Antibody edits against a Chelonobacter oris racemase family protein

The binder, an antibody Fv, covered a surface where a largely hydrophobic strand met neighbouring helices on an aspartate/glutamate racemase family protein from Chelonobacter oris, possibly a single domain of it. All structures and binding outcomes here were computed, and none was measured.

Target sequence: MKTIGVIGGMSPESTALYYSKINRGVNLYLGKNHSADLLLHSVDFETIVELQKNGEWVQAGQLLAQSAVMLEKMGADGLLLAA

Starting binder: VH: QVQLVQSGAEVKKPGSSVKVSCKASGGSFSSSYIGWVRQAPGQGLEWVGSVNIYRGTANYARKFQGRVTITADKSSNIAYMELTSLRFEDTAVYYCARLRVIYDIATEQTINLRIGVWGQGTTVTVSS VL: QSALTQPPSASGSPGQSVTISCTGTYNDVGLFNLVSWYQQHAGKVPKLMIFEVSNRPSGVPDRFSGSKSGNTASLTVSGLQAEDEADYYCSSAGSDGSNYVFGGGTKLTVL

Structure prediction before any mutation:
Amino acid sequence: MKTIGVIGGMSPESTALYYSKINRGVNLYLGKNHSADLLLHSVDFETIVELQKNGEWVQAGQLLAQSAVMLEKMGADGLLLAA
Amino acid sequence: QVQLVQSGAEVKKPGSSVKVSCKASGGSFSSSYIGWVRQAPGQGLEWVGSVNIYRGTANYARKFQGRVTITADKSSNIAYMELTSLRFEDTAVYYCARLRVIYDIATEQTINLRIGVWGQGTTVTVSS
Amino acid sequence: QSALTQPPSASGSPGQSVTISCTGTYNDVGLFNLVSWYQQHAGKVPKLMIFEVSNRPSGVPDRFSGSKSGNTASLTVSGLQAEDEADYYCSSAGSDGSNYVFGGGTKLTVL
């Protein structure tokens, strides 16, 4: 199983649920005590909320792209958005 | 290290169909997205569509909707592109390529980031 | 209606800089930083040169750079060399993220 990159924090609560679902899914597939090899970039949710409220959609998209580049540089092979 | 190896050149008659294969090696096929791009002689690159190998979900460019079927066999690590009702204008090199995406879990949509690894290309010639 | 418009040709002399433009809509170029650039020598497979507007993959010389202003992305080739003579294509994921589009291509000639 390759390292999974997750872009989350939108919201922190929903990301916690996806974290559990991803790990349960990996464990069901591989058995025993297997879990996901996972890198999470949990953005500050208020930053996203303010950008969306102000209609700054270009900046919001730039933050997601920056998260993707960072996770790839750290070794993530697949990228998920947990929003 | 991912490598993509495509099936050999094809010569087809108008009105027939062609199915090009693309075998992925050196990585997990079930976690990969494969895109298809074609290039007619002397022309530019043209997006055909893609498939999520693990889920089997495909997306097609509007121009090819109804004539193309893109599939994958995750057990063999092979993706396929089938184009039907062939015309002379379908003469082209067909590339498969590894597509890097962000998968949005909630919406089940992808954000296509870029194409990285390309297959060697498969020449399809439509001739009477 | 092509999503991405490129000049059909560009040229420069060895050692000079050349900039190739790629113009689309707000939804195709302006909204997200998801423009890529591909180099294709005659008879060869395309090669990724720039992704996410300005990032270079490993092994691409730093004389290749990318930028974006508004709805126009740009590829700049500095210190132009003979081997840079090729076709260059921009691409974008578009606004819905499930589609992918290419520009029409630019033939770069080194004089």

HC and LC mark the binder's heavy and light chains, each numbered sequentially. At the start, CDR-H3 ran along the target's strand at Leu79 to Ala82, HC Arg100 and HC Arg114 formed salt bridges with target Glu72, and CDR-L1 rested on the helix bearing target Trp57 to Gln62. Each mutant was made from, and compared with, the best design so far, called the incumbent.

1. HC p.Tyr103Gly removed a CDR-H3 side chain that packed on target Leu80, at a position whose backbone hydrogen-bonded to target Leu79 and Leu81. The result was a large loss of predicted affinity. No reliable complex emerged. Glycine can still form backbone bonds, but it offers no side-chain packing, and its flexibility may have unsettled the pairing.

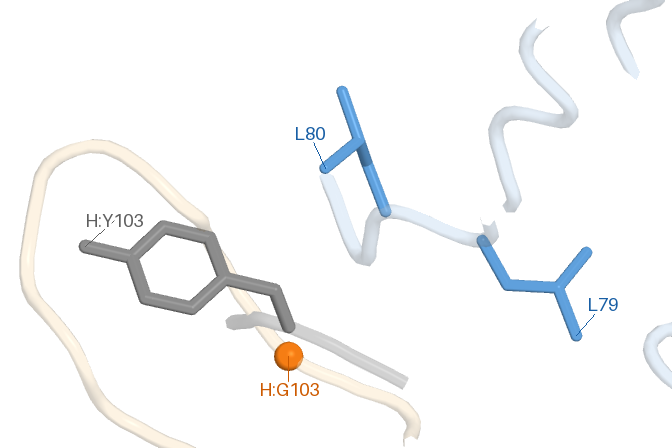
HC p.Tyr103Gly overlaid on the incumbent's pose, with the old side chain gray, the new residue orange and target Leu79 and Leu80 blue. Dashes in these pictures mark polar contacts in a single prediction; the description keeps to bonds found in a majority of the models.

2. HC p.Leu113Val shortened a CDR-H3 residue that only grazed target Ala68 and Leu79. With this edit, the binder appeared in the model to bind much less tightly. Its placement became uncertain. Such faint contacts hardly explained the loss, so the leucine may have supported the loop's shape.

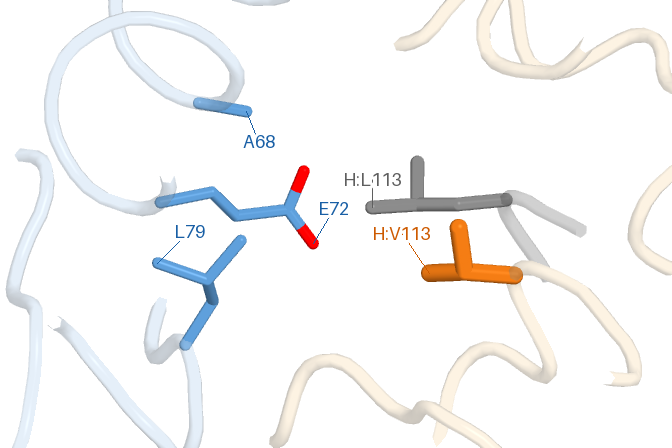
HC p.Leu113Val beside target Ala68, Glu72 and Leu79.

3. HC p.Ile105Tyr replaced a CDR-H3 residue that packed against target Tyr18, Leu80, Leu81 and Ala82 and shared a backbone hydrogen bond with Leu81. This mutant was expected to bind far less avidly than the incumbent. It could not be docked with confidence, perhaps because a long, rigid phenol did not fit where a compact aliphatic group had.

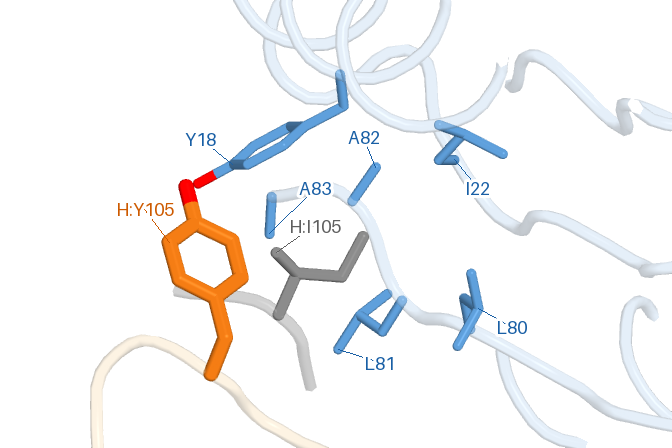
HC p.Ile105Tyr overlaid on the incumbent's pose, near target Tyr18, Ile22 and Leu80 to Ala83.

4. LC p.Val35Leu enlarged a CDR-L1 residue with no persistent target contact. Predicted affinity rose, and the mutant became the incumbent. The leucine also stayed off the target, but neighbouring LC Leu34 now packed on target Ala65. Packing was lost between HC Ile102 and target Leu81, LC Leu31 and target Trp57, and LC Asn33 and target Gln62. The benefit was probably indirect, through a reseating of CDR-L1.

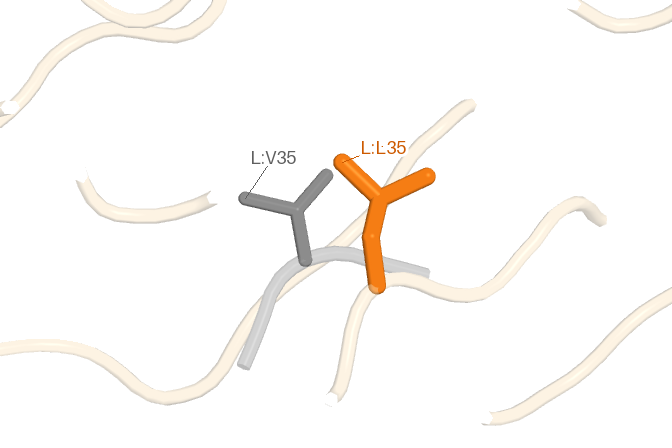
LC p.Val35Leu, with no target residue near enough to draw.

5. LC p.Asn33Gln lengthened a CDR-L1 amide that now only brushed target Ala65 and Gln66. With it, the modelled binder appeared to bind more tightly, and the edit was kept. The glutamine packed on target Gln62 and Ala65, suggesting that one extra methylene let it reach the helix while remaining polar enough for that surface.

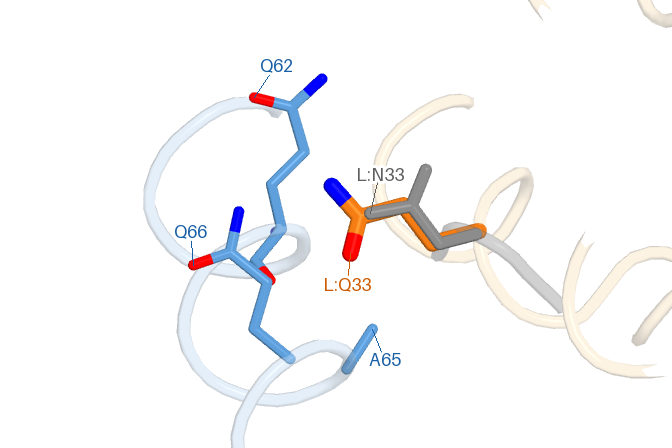
LC p.Asn33Gln beside target Gln62, Ala65 and Gln66.

6. LC p.Ala93Thr altered a CDR-L3 position that lacked regular contact with the target. The mutant was predicted to bind about as avidly as the incumbent, which stayed in place. Threonine made no lasting contact either, so its hydroxyl presumably had little to offer the interface.

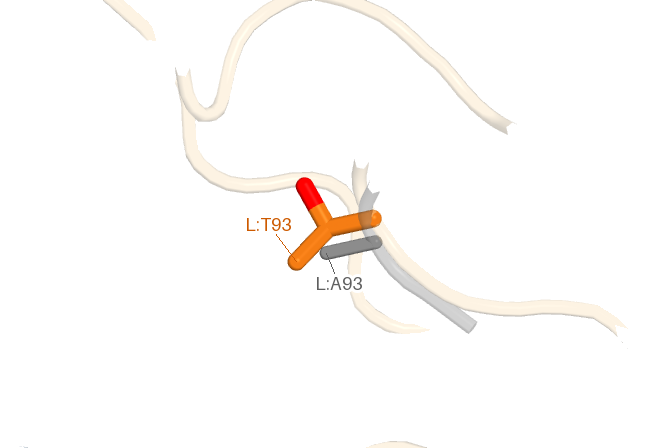
LC p.Ala93Thr, with no target residue within drawing range.

7. HC p.Ile102Asn + p.Tyr103Ser made two CDR-H3 residues small and polar. The isoleucine had packed on target Leu79, while the tyrosine had covered target Leu80 and paired with the strand's backbone. Predicted affinity fell steeply. No trustworthy pose was found. Polar groups probably suited these leucines poorly, although the two edits' effects could not be separated.

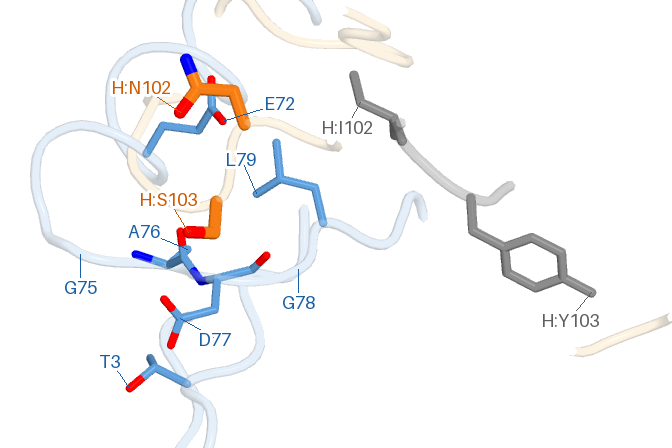
HC p.Ile102Asn + p.Tyr103Ser overlaid on the incumbent's pose, near target Thr3, Glu72 and Gly75 to Leu79.

8. HC p.Phe29Leu + p.Ile102Met changed a CDR-H1 ring that lay on target Leu80 in the incumbent and the CDR-H3 residue on target Leu79. With both, the binder appeared in the prediction to bind less tightly. The methionine reached target Ala68, Leu79 and Leu81, and LC Gln33 gained target Gln66, but HC Leu29 no longer held the target. Either the lost aromatic packing or the more flexible methionine could have been responsible.

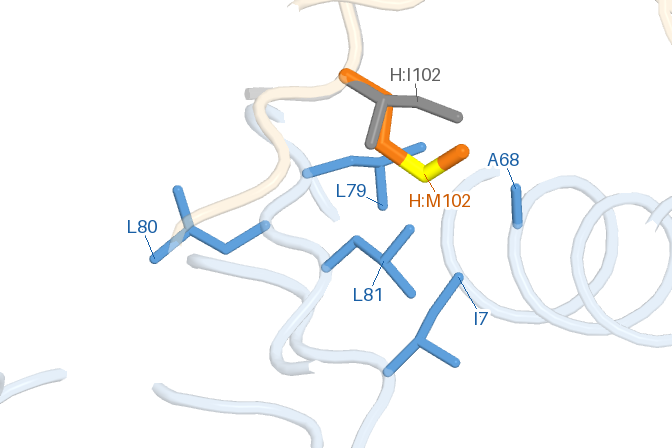
HC p.Ile102Met beside target Ile7, Ala68 and Leu79 to Leu81.

9. HC p.Tyr103Leu + LC p.Leu34Gly exchanged the ring on target Leu80 and removed the CDR-L1 side chain on target Ala65. This mutant was expected to bind much less avidly than the incumbent. HC Leu103 kept the backbone bonds and packing, but LC Gly34 lost contact and the binder shifted. New packing on target Ile22, Leu64 and Leu81 came with lost contacts, including the hydrogen bond from HC Arg100 to target Asp77. Losing a support on the helix may have caused the shift, but neither edit was tested alone.

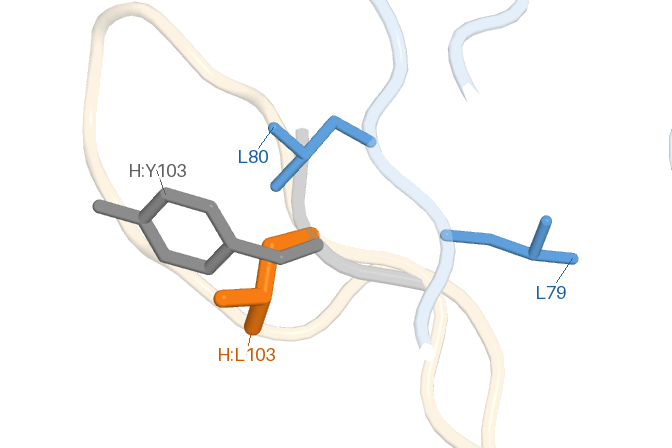
HC p.Tyr103Leu beside target Leu79 and Leu80.

10. HC p.Ile102Leu moved the branch point of the side chain resting on target Leu79. The outcome was a sharp drop in predicted affinity. Yet the leucine packed on target Ile7, Leu79, Leu80 and Leu81, so the contacts did not explain it. Isoleucine's beta branch, absent from asparagine, methionine and leucine, may have helped keep the loop extended.

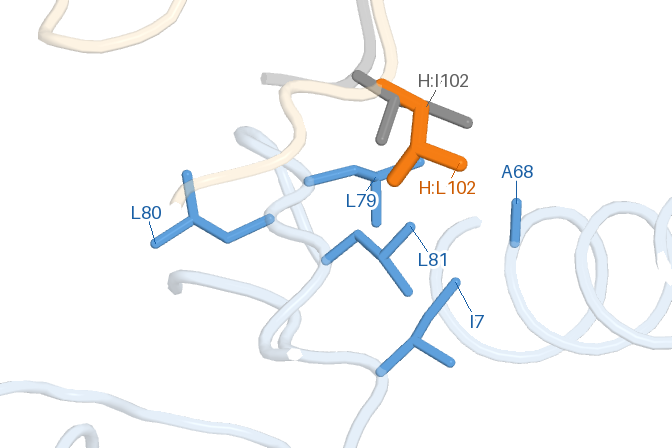
HC p.Ile102Leu beside target Ile7, Ala68 and Leu79 to Leu81.

11. LC p.Leu34Lys put a charge in place of the leucine packed on target Ala65. With this edit, the computed binder appeared to bind far less tightly. It had no dependable pose. Like glycine earlier, lysine probably could not supply the compact hydrophobic cover that this patch of helix favored.

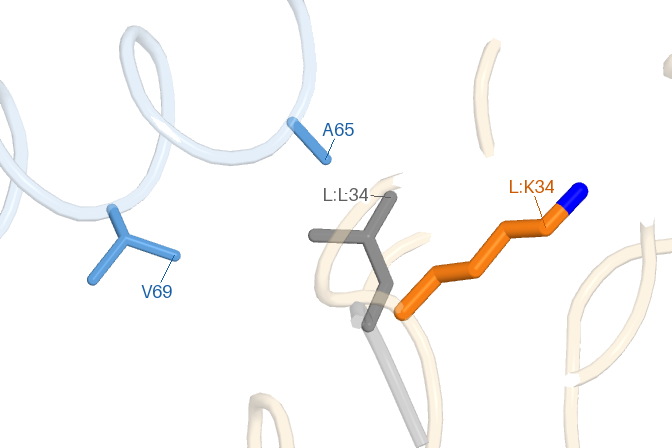
LC p.Leu34Lys overlaid on the incumbent's pose, near target Ala65 and Val69.

12. LC p.Asp96Ser removed a charge from a CDR-L3 position without stable target contact. The mutant was predicted to bind roughly as avidly as the incumbent and was not adopted. Serine likewise stayed clear of the target, suggesting that the charge mattered little.

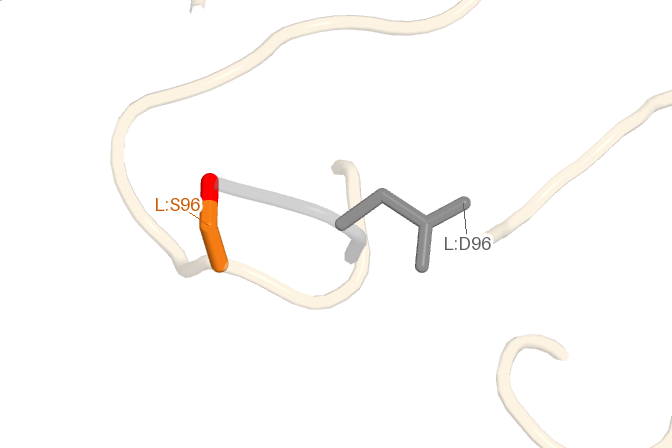
LC p.Asp96Ser, with the old binder overlaid on the new pose and no target residue close enough to show.

13. HC p.Ser30Thr added a methyl group to a CDR-H1 residue that hydrogen-bonded to the backbone of target Asp77. Predicted affinity was about level, and the incumbent remained. Threonine only skimmed target Asp77 and Gly78, and LC Val29 lost its packing on target Val58. The serine's bond therefore seemed dispensable.

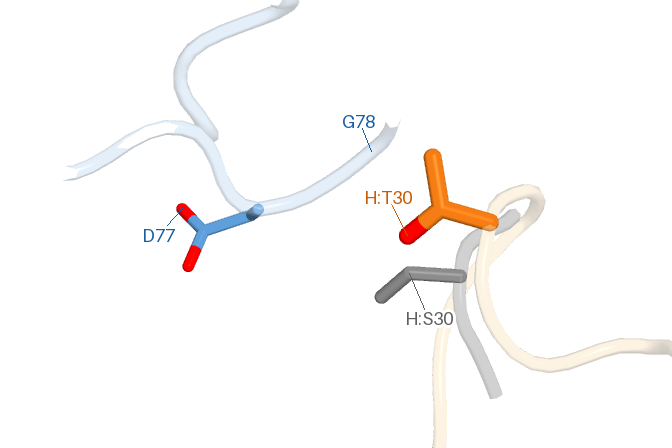
HC p.Ser30Thr beside target Asp77 and Gly78.

14. HC p.Arg100Asp reversed the charge of a CDR-H3 residue that formed a salt bridge with target Glu72, hydrogen-bonded to the backbone of target Ala76 and Asp77, and packed on Asp77. With it, the binder appeared in the model to bind much less tightly. No convincing complex was obtained. Aspartate could not donate those bonds and was probably repelled by the two acidic residues.

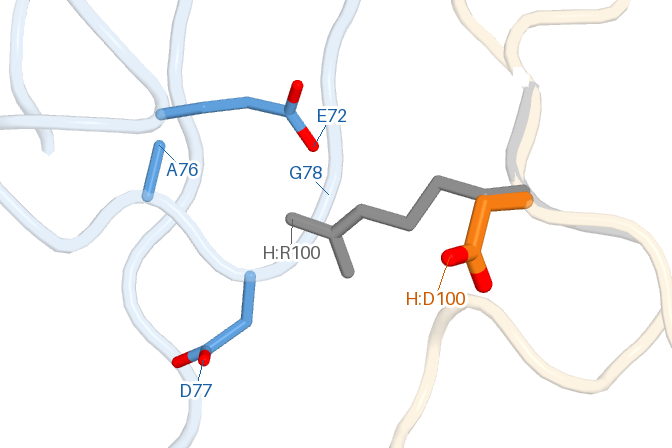
HC p.Arg100Asp overlaid on the incumbent's pose, near target Glu72 and Ala76 to Gly78.

15. HC p.Ile105Leu + LC p.Tyr100Leu changed the CDR-H3 residue against target Tyr18 and Leu80 to Ala82, along with a CDR-L3 residue lacking consistent target contact. The mutant was expected to bind more avidly than the incumbent and replaced it. HC Leu105 kept the backbone bond to target Leu81 and packed on Tyr18, Leu80 and Ala82, though no longer on Leu81. LC Leu100 stayed off the target. Leucine seemed to fit where tyrosine had not, but the gain could not be assigned to either edit.

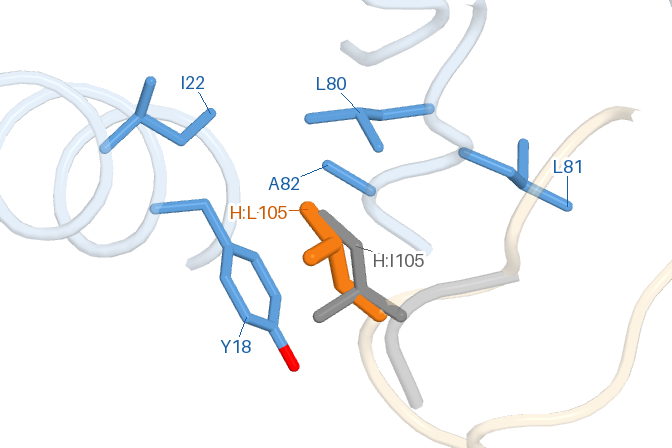
HC p.Ile105Leu beside target Tyr18, Ile22 and Leu80 to Ala82.

The best design overall carried HC p.Ile105Leu + LC p.Asn33Gln + LC p.Val35Leu + LC p.Tyr100Leu. It had a confidently modelled interface and was predicted to bind far better than the starting binder.

Final binder: VH: QVQLVQSGAEVKKPGSSVKVSCKASGGSFSSSYIGWVRQAPGQGLEWVGSVNIYRGTANYARKFQGRVTITADKSSNIAYMELTSLRFEDTAVYYCARLRVIYDLATEQTINLRIGVWGQGTTVTVSS VL: QSALTQPPSASGSPGQSVTISCTGTYNDVGLFQLLSWYQQHAGKVPKLMIFEVSNRPSGVPDRFSGSKSGNTASLTVSGLQAEDEADYYCSSAGSDGSNLVFGGGTKLTVL

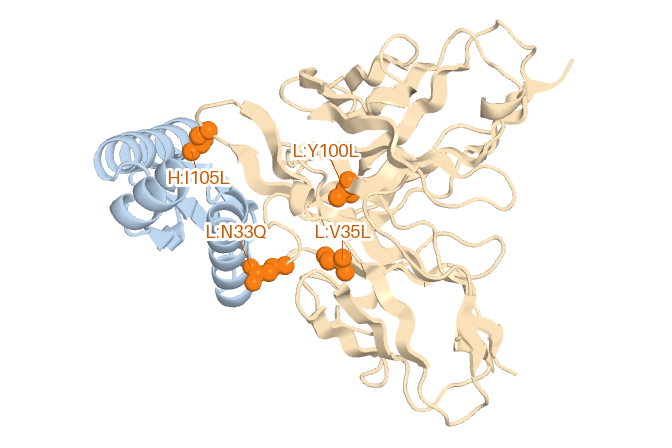
The final complex, with the target pale blue, the binder pale orange and side chains differing from the start as orange spheres.

Against this target, the predictions favored a CDR-H3 paired backbone to backbone with target Leu79 and Leu81 and lined with hydrophobic side chains: isoleucine at HC 102, tyrosine at HC 103 and an aliphatic residue such as leucine at HC 105. They favored arginine at HC 100, facing target Glu72 and Asp77, while HC Arg114, never varied, also bridged to Glu72. On the helix around target Ala65, they favored glutamine at LC 33 and leucine at LC 34, with leucine at LC 35 apparently helping indirectly.

The predictions disfavored glycine or small polar residues along the strand, tyrosine at HC 105, an acid at HC 100 and lysine at LC 34. Even conservative swaps at HC 102 and HC 113 were costly, and wider contact alone did not mean better predicted binding.